Interviewer: The target is a DUF2188 domain-containing protein: MSNKERKIYHVTKDGDQWKVKSPSNQRASGRHEKKQQAIEQARDLAKSQDFSQVIVHGLDGRIQNEWTYGKDPYPPKG

The starting binder is an antibody Fv: VH: QVQLVQSGSEVKKPGASVTVSCKASGYNFTRNIIHWVRQAPGQGLEWIGWIYPLDGFVNYGQKFEDRVSMTRETSISTAYMELRSLRSDDTAVYYCLTYLVERGRLRDYWGQGTLVTVSS VL: DIQMTQSPSTLSASVGDRVTITCRASQTINNELAWYQQKPGKAPNILIYKASILANGVPARFSGGGSGTEFTLTISGLQPDDFATYYCQQLDSLPLTFGQGTKVEIK

Where do they meet?

Designer: On target strands bearing Ile8, His10, Lys19 and His57, and on loops, notably Gly58 to Ile63. Target residues have no prefix; H: and L: mark the binder's heavy and light chains, each numbered sequentially. Every structure and outcome here is computed, not measured.

Interviewer: Does H:Asp55Phe with L:Leu91Trp make the association less stable?

Designer: Yes, far less stable in the prediction, so the start remains the current lead. H:Asp55 hydrogen-bonds to His10, while L:Leu91 rests against Leu59 and Asp60. The bulky rings may not fit, but the mutant cannot be placed reliably.

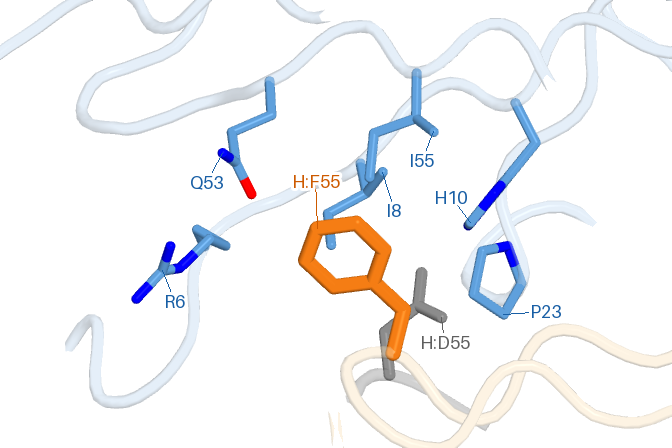
H:Asp55Phe overlaid on the earlier pose near Ile8, His10 and Pro23, with the old side chain gray, the new orange and target residues blue. Dashes in these pictures mark polar contacts in a single prediction; the text counts only contacts that most of the models share.

Interviewer: Would H:Tyr52Phe with H:Asn59Asp help or hurt the interaction?

Designer: Help, the model says, and this becomes the current lead. Without the hydroxyl, the ring still lies against His10, Ile55, His57 and Ile63. H:Asp59 turns a hydrogen bond with Lys19 into a salt bridge. Either mutation could be responsible.

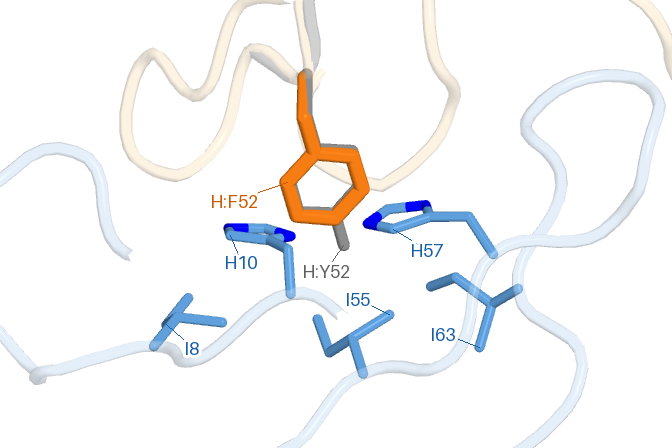
H:Tyr52Phe among His10, Ile55, His57 and Ile63.

Interviewer: Does H:Asp59Asn with H:Tyr99Asp tighten or loosen the complex?

Designer: It loosens the modelled complex, so neither is kept. The Lys19 salt bridge goes, and a ring touching Asp60 and Arg62 gives way to a carboxylate beside Asp60. Those negative charges probably repel.

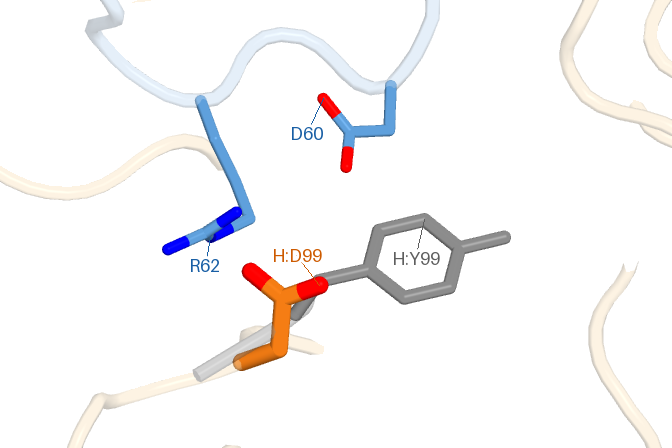
H:Tyr99Asp beside Asp60 and Arg62.

Interviewer: Would the binder bind better or worse after H:Asp55Leu and L:Leu91Ser?

Designer: Far worse, by prediction, and the current lead stands. Leucine cannot form the His10 hydrogen bond, and serine offers Leu59 little nonpolar surface. Without a trustworthy pose, that explanation is only inference.

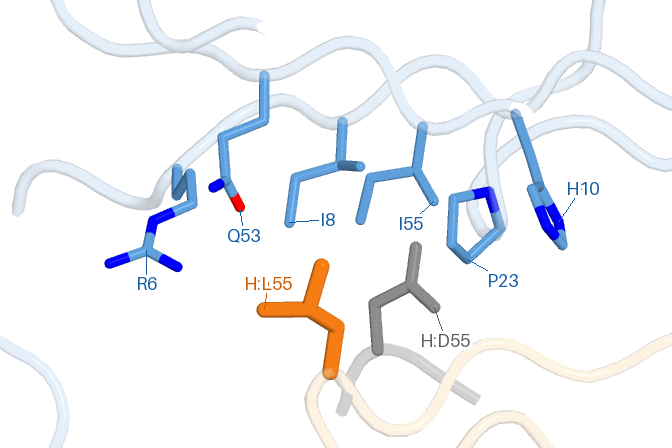
H:Asp55Leu near Ile8, His10 and Pro23.

Interviewer: Do H:Asp55Tyr, H:Asp59Ser and L:Leu96Ile destabilize the association?

Designer: Yes, predicted stability falls sharply, and all are dropped. They replace the partners of His10 and Lys19, plus a leucine grazing Leu59. The pose is again too uncertain to describe new contacts.

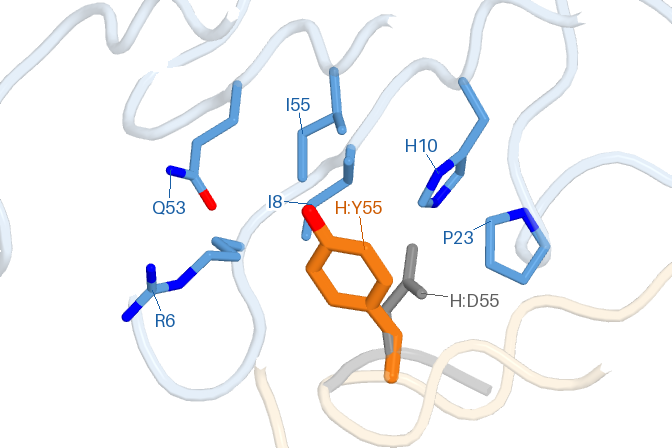
H:Asp55Tyr overlaid on the earlier pose near Ile8, His10 and Pro23.

Interviewer: Would L:Ser93Asn with L:Leu94Phe help or hurt?

Designer: They are predicted to help, and both join the current lead. L:Asn93 keeps serine's contact with Gly15 and adds a hydrogen bond to its backbone. L:Phe94 gives up a backbone hydrogen bond with Lys13 but settles against Leu59, a suitable nonpolar partner. Their contributions cannot be separated.

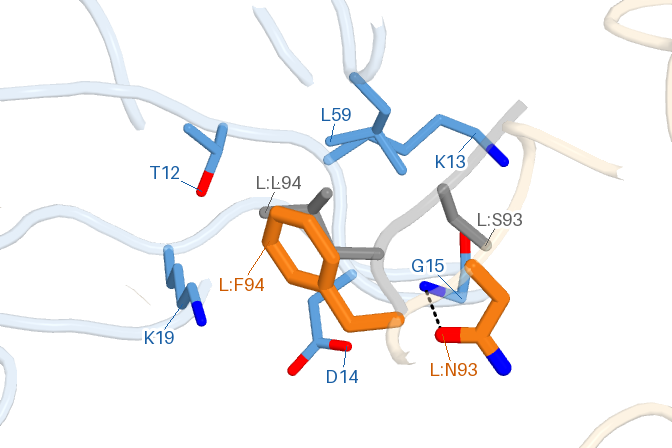
L:Ser93Asn and L:Leu94Phe with Lys13, Gly15 and Leu59.

Interviewer: In the model, does H:Phe57Tyr with L:Leu91Val tighten or loosen the complex?

Designer: It loosens the computed complex, so both are discarded. H:Tyr57 retains His10, Lys21 and Pro23 but loses Thr12. The shorter L:Val91 loses Asp60 and scarcely reaches Leu59. That thinner packing may outweigh new bonds from H:Val58 and H:Asp59 to Lys21.

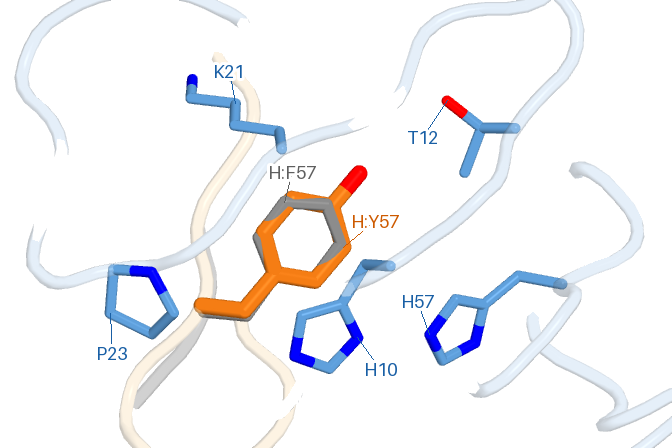
H:Phe57Tyr near His10, Thr12, Lys21 and Pro23.

Interviewer: Would binding be better or worse after H:Tyr99His and H:Leu106Phe?

Designer: Neither; it is expected to be similar, and the current lead stays. Histidine exchanges packing against Asp60 for a hydrogen bond to its backbone, while phenylalanine leans on Arg62 as leucine does.

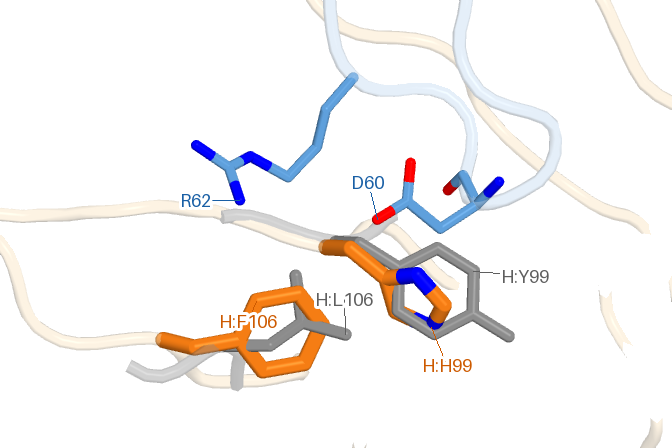
H:Tyr99His and H:Leu106Phe beside Asp60 and Arg62.

Interviewer: Does H:Phe57Ser with H:Leu106Glu make the association less stable?

Designer: No, predicted stability is about the same, and neither is adopted. Serine loses Thr12 and Lys21, though H:Val58 and H:Asp59 pick up Lys21. H:Glu106 adds a salt bridge to the Arg62 contact but approaches the like-charged Asp60. Gains and losses may cancel.

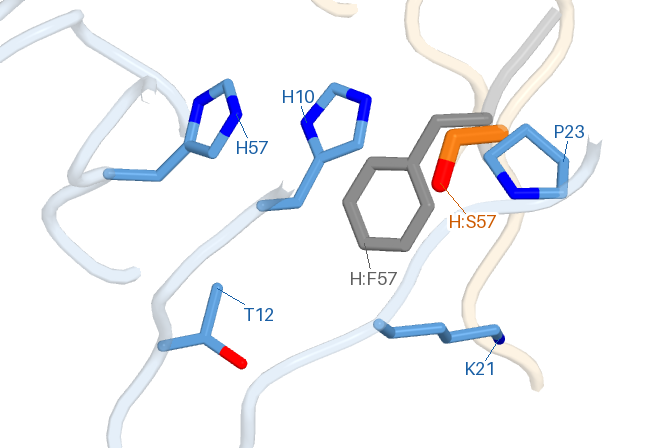
H:Phe57Ser near His10, Thr12, Lys21 and Pro23.

Interviewer: Would H:Leu106Ile with L:Leu96Glu help or hurt?

Designer: Hurt, according to the model, so the current lead holds. Isoleucine preserves the Arg62 contact, whereas L:Glu96 only brushes Leu59, against which leucine sits. A charge beside that nonpolar residue seems the likelier cost.

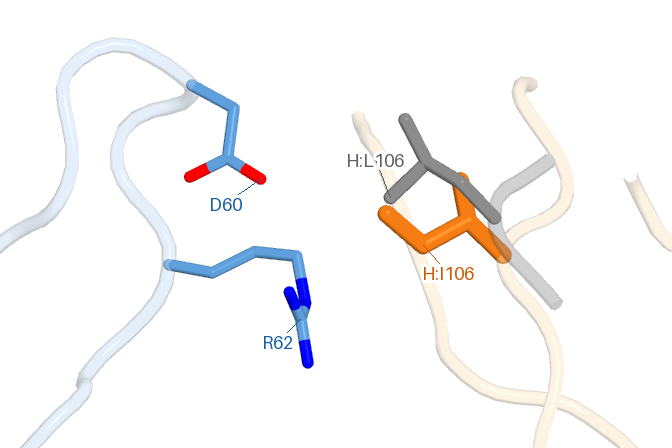
H:Leu106Ile beside Asp60 and Arg62.

Interviewer: Do H:Gly56Tyr, L:Asp92Trp and L:Phe94Tyr tighten or loosen the complex?

Designer: They greatly loosen the modelled complex, and none is retained. H:Tyr56 meets Pro23 more fully than glycine, and L:Tyr94 still touches Leu59. However, L:Trp92 merely rests against Lys13 where aspartate forms a salt bridge, and H:Trp50 loses Leu59. Leaving that lysine unpaired plausibly contributes.

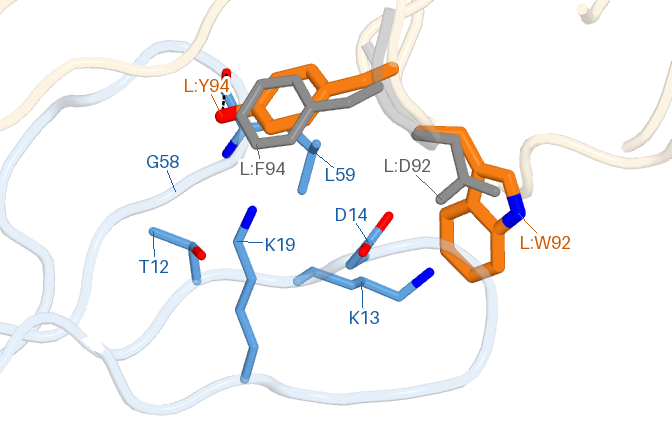
L:Asp92Trp and L:Phe94Tyr with Lys13 and Leu59.

Interviewer: Would it bind better or worse after H:Ile33Ser, H:Asp59Asn and L:Ile53Asn?

Designer: Better, the prediction says, and this mutant becomes the current lead. Isoleucine lies against His57 and Gly61; the smaller serine leaves His57 and hydrogen-bonds to the Gly61 backbone. H:Trp50 trades packing on Leu59 for a bond to its backbone and contact with Asp60, and H:Arg31 reaches Ile63. H:Asn59 surrenders the Lys19 salt bridge, and L:53 has no consistent target contact either way. A better fit to the target loop may explain the gain, though no mutation is isolated.

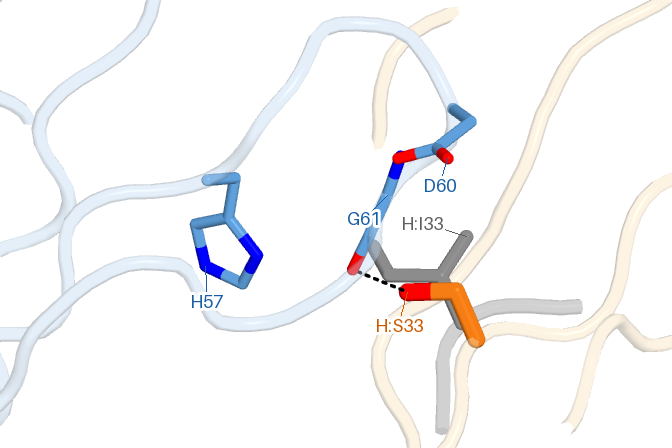
H:Ile33Ser near His57, Asp60 and Gly61.

Interviewer: Does H:Phe52Trp with H:Asp55Glu make the association less stable?

Designer: Yes, much less stable in the model, so both are rejected. Each keeps its partners, including the hydrogen bond from H:55 to His10, so their own contacts don't explain it. Elsewhere, H:Arg31 loses Ile63 and H:Phe57 loses His57, perhaps because the larger side chains shift the fit.

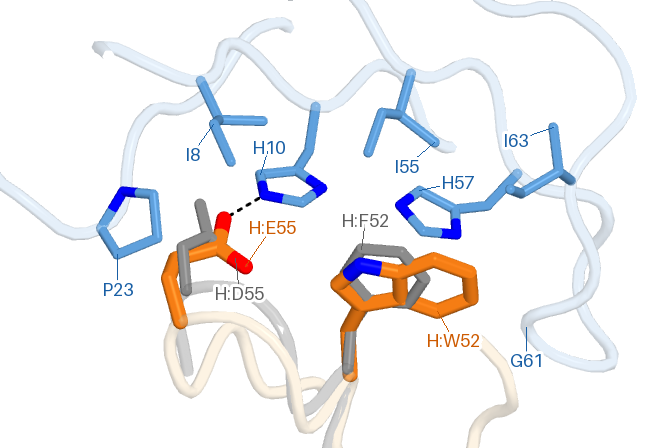
H:Phe52Trp and H:Asp55Glu among Ile8, His10, Ile55 and His57.

Interviewer: Would H:Leu54Trp, H:Asn59Ala and L:Phe94Met help or hurt?

Designer: They are predicted to hurt badly, leaving the current lead unchanged. Tryptophan swaps nonpolar contact with Ile8 for a hydrogen bond to Gln53, possibly a poor exchange. Alanine loses only glancing contacts with Thr12 and Lys19, methionine stays on Leu59, and H:Arg31 again loses Ile63.

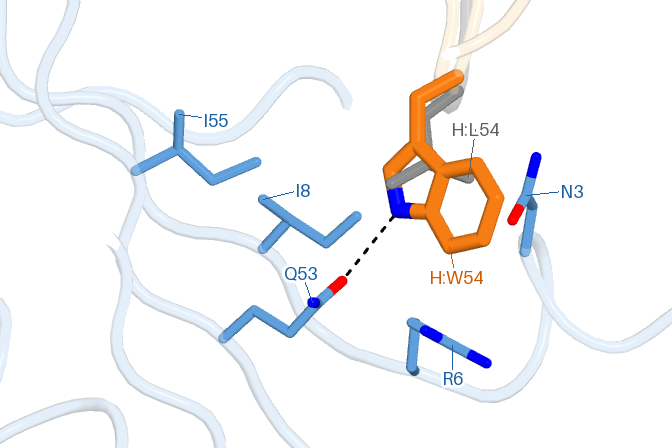
H:Leu54Trp near Ile8 and Gln53.

Interviewer: Does H:Asp55Leu with L:Phe94Tyr tighten or loosen the complex?

Designer: It loosens the computed complex greatly, and neither carries forward. Leucine keeps Ile8 but loses Pro23 and His10, hydrogen bond included. Tyrosine stays on Leu59 and adds a bond to its backbone. The lost aspartate looks the likelier cause, although L:Tyr94 also appears in an earlier poor mutant.

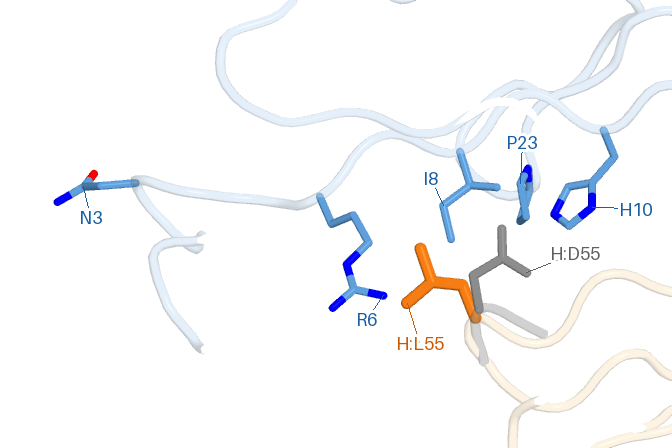
H:Asp55Leu beside Ile8, His10 and Pro23.

Interviewer: Would binding be better or worse after L:Phe94Leu and L:Leu96Tyr?

Designer: Far worse, as modelled, so the current lead remains. L:Leu94 leaves Leu59 and only skims Lys13 and Asp14. L:Tyr96 keeps the Leu59 contact and bonds to its backbone, while H:Trp50 loses its own bond there and its Asp60 contact. The larger ring may disturb how the target loop sits.

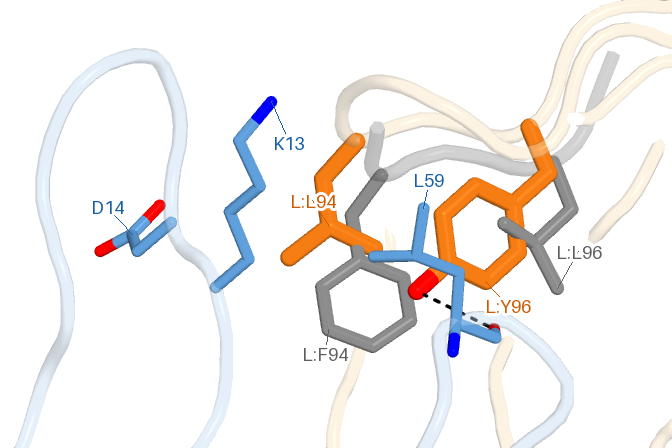
L:Phe94Leu and L:Leu96Tyr with Lys13, Asp14 and Leu59.

Interviewer: Which design is best overall?

Designer: The one carrying H:Ile33Ser, H:Tyr52Phe, L:Ile53Asn, L:Ser93Asn and L:Leu94Phe, with H:59 back to asparagine. Its interface is confidently modelled, and its predicted binding is far better than the start's: VH: QVQLVQSGSEVKKPGASVTVSCKASGYNFTRNSIHWVRQAPGQGLEWIGWIFPLDGFVNYGQKFEDRVSMTRETSISTAYMELRSLRSDDTAVYYCLTYLVERGRLRDYWGQGTLVTVSS VL: DIQMTQSPSTLSASVGDRVTITCRASQTINNELAWYQQKPGKAPNILIYKASNLANGVPARFSGGGSGTEFTLTISGLQPDDFATYYCQQLDNFPLTFGQGTKVEIK

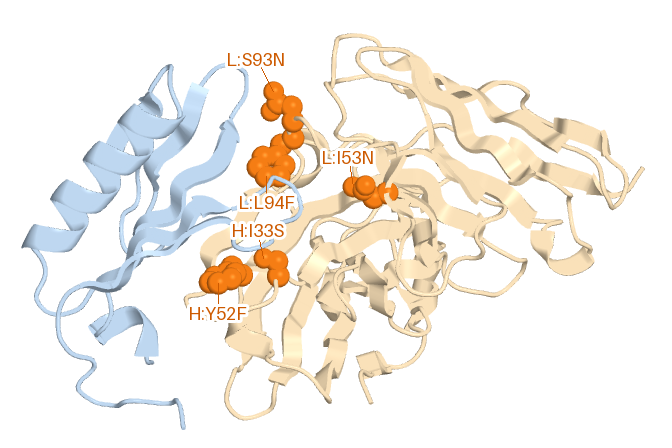
The final complex, with the target pale blue, the binder pale orange and side chains differing from the start as orange spheres.

Interviewer: What does this target want from a binder?

Designer: Since mutations come in groups, preferences at single positions are inferred. On the strands, the predictions favor H:Asp55 bonded to His10, phenylalanine at H:52 and leucine at H:54 against Ile8. Every mutant replacing H:Asp55 fares far worse, even with glutamate.

Around Leu59 and Asp60, they favor nonpolar L:Leu91, L:Phe94 and L:Leu96. The target's backbone takes hydrogen bonds from H:Trp50 at Leu59, H:His35 at Asp60, small polar H:Ser33 at Gly61 and L:Asn93 at Gly15. Opposite charges pair L:Asp92 with Lys13 and H:Arg31 with Glu66. The Lys19 salt bridge appears dispensable, and H:57 and H:106 seem to allow some variety.

The predictions argue against acids at H:99 or L:96, shrinking L:Leu91, and putting bulkier rings at H:52, H:54, L:91, L:92 or L:96.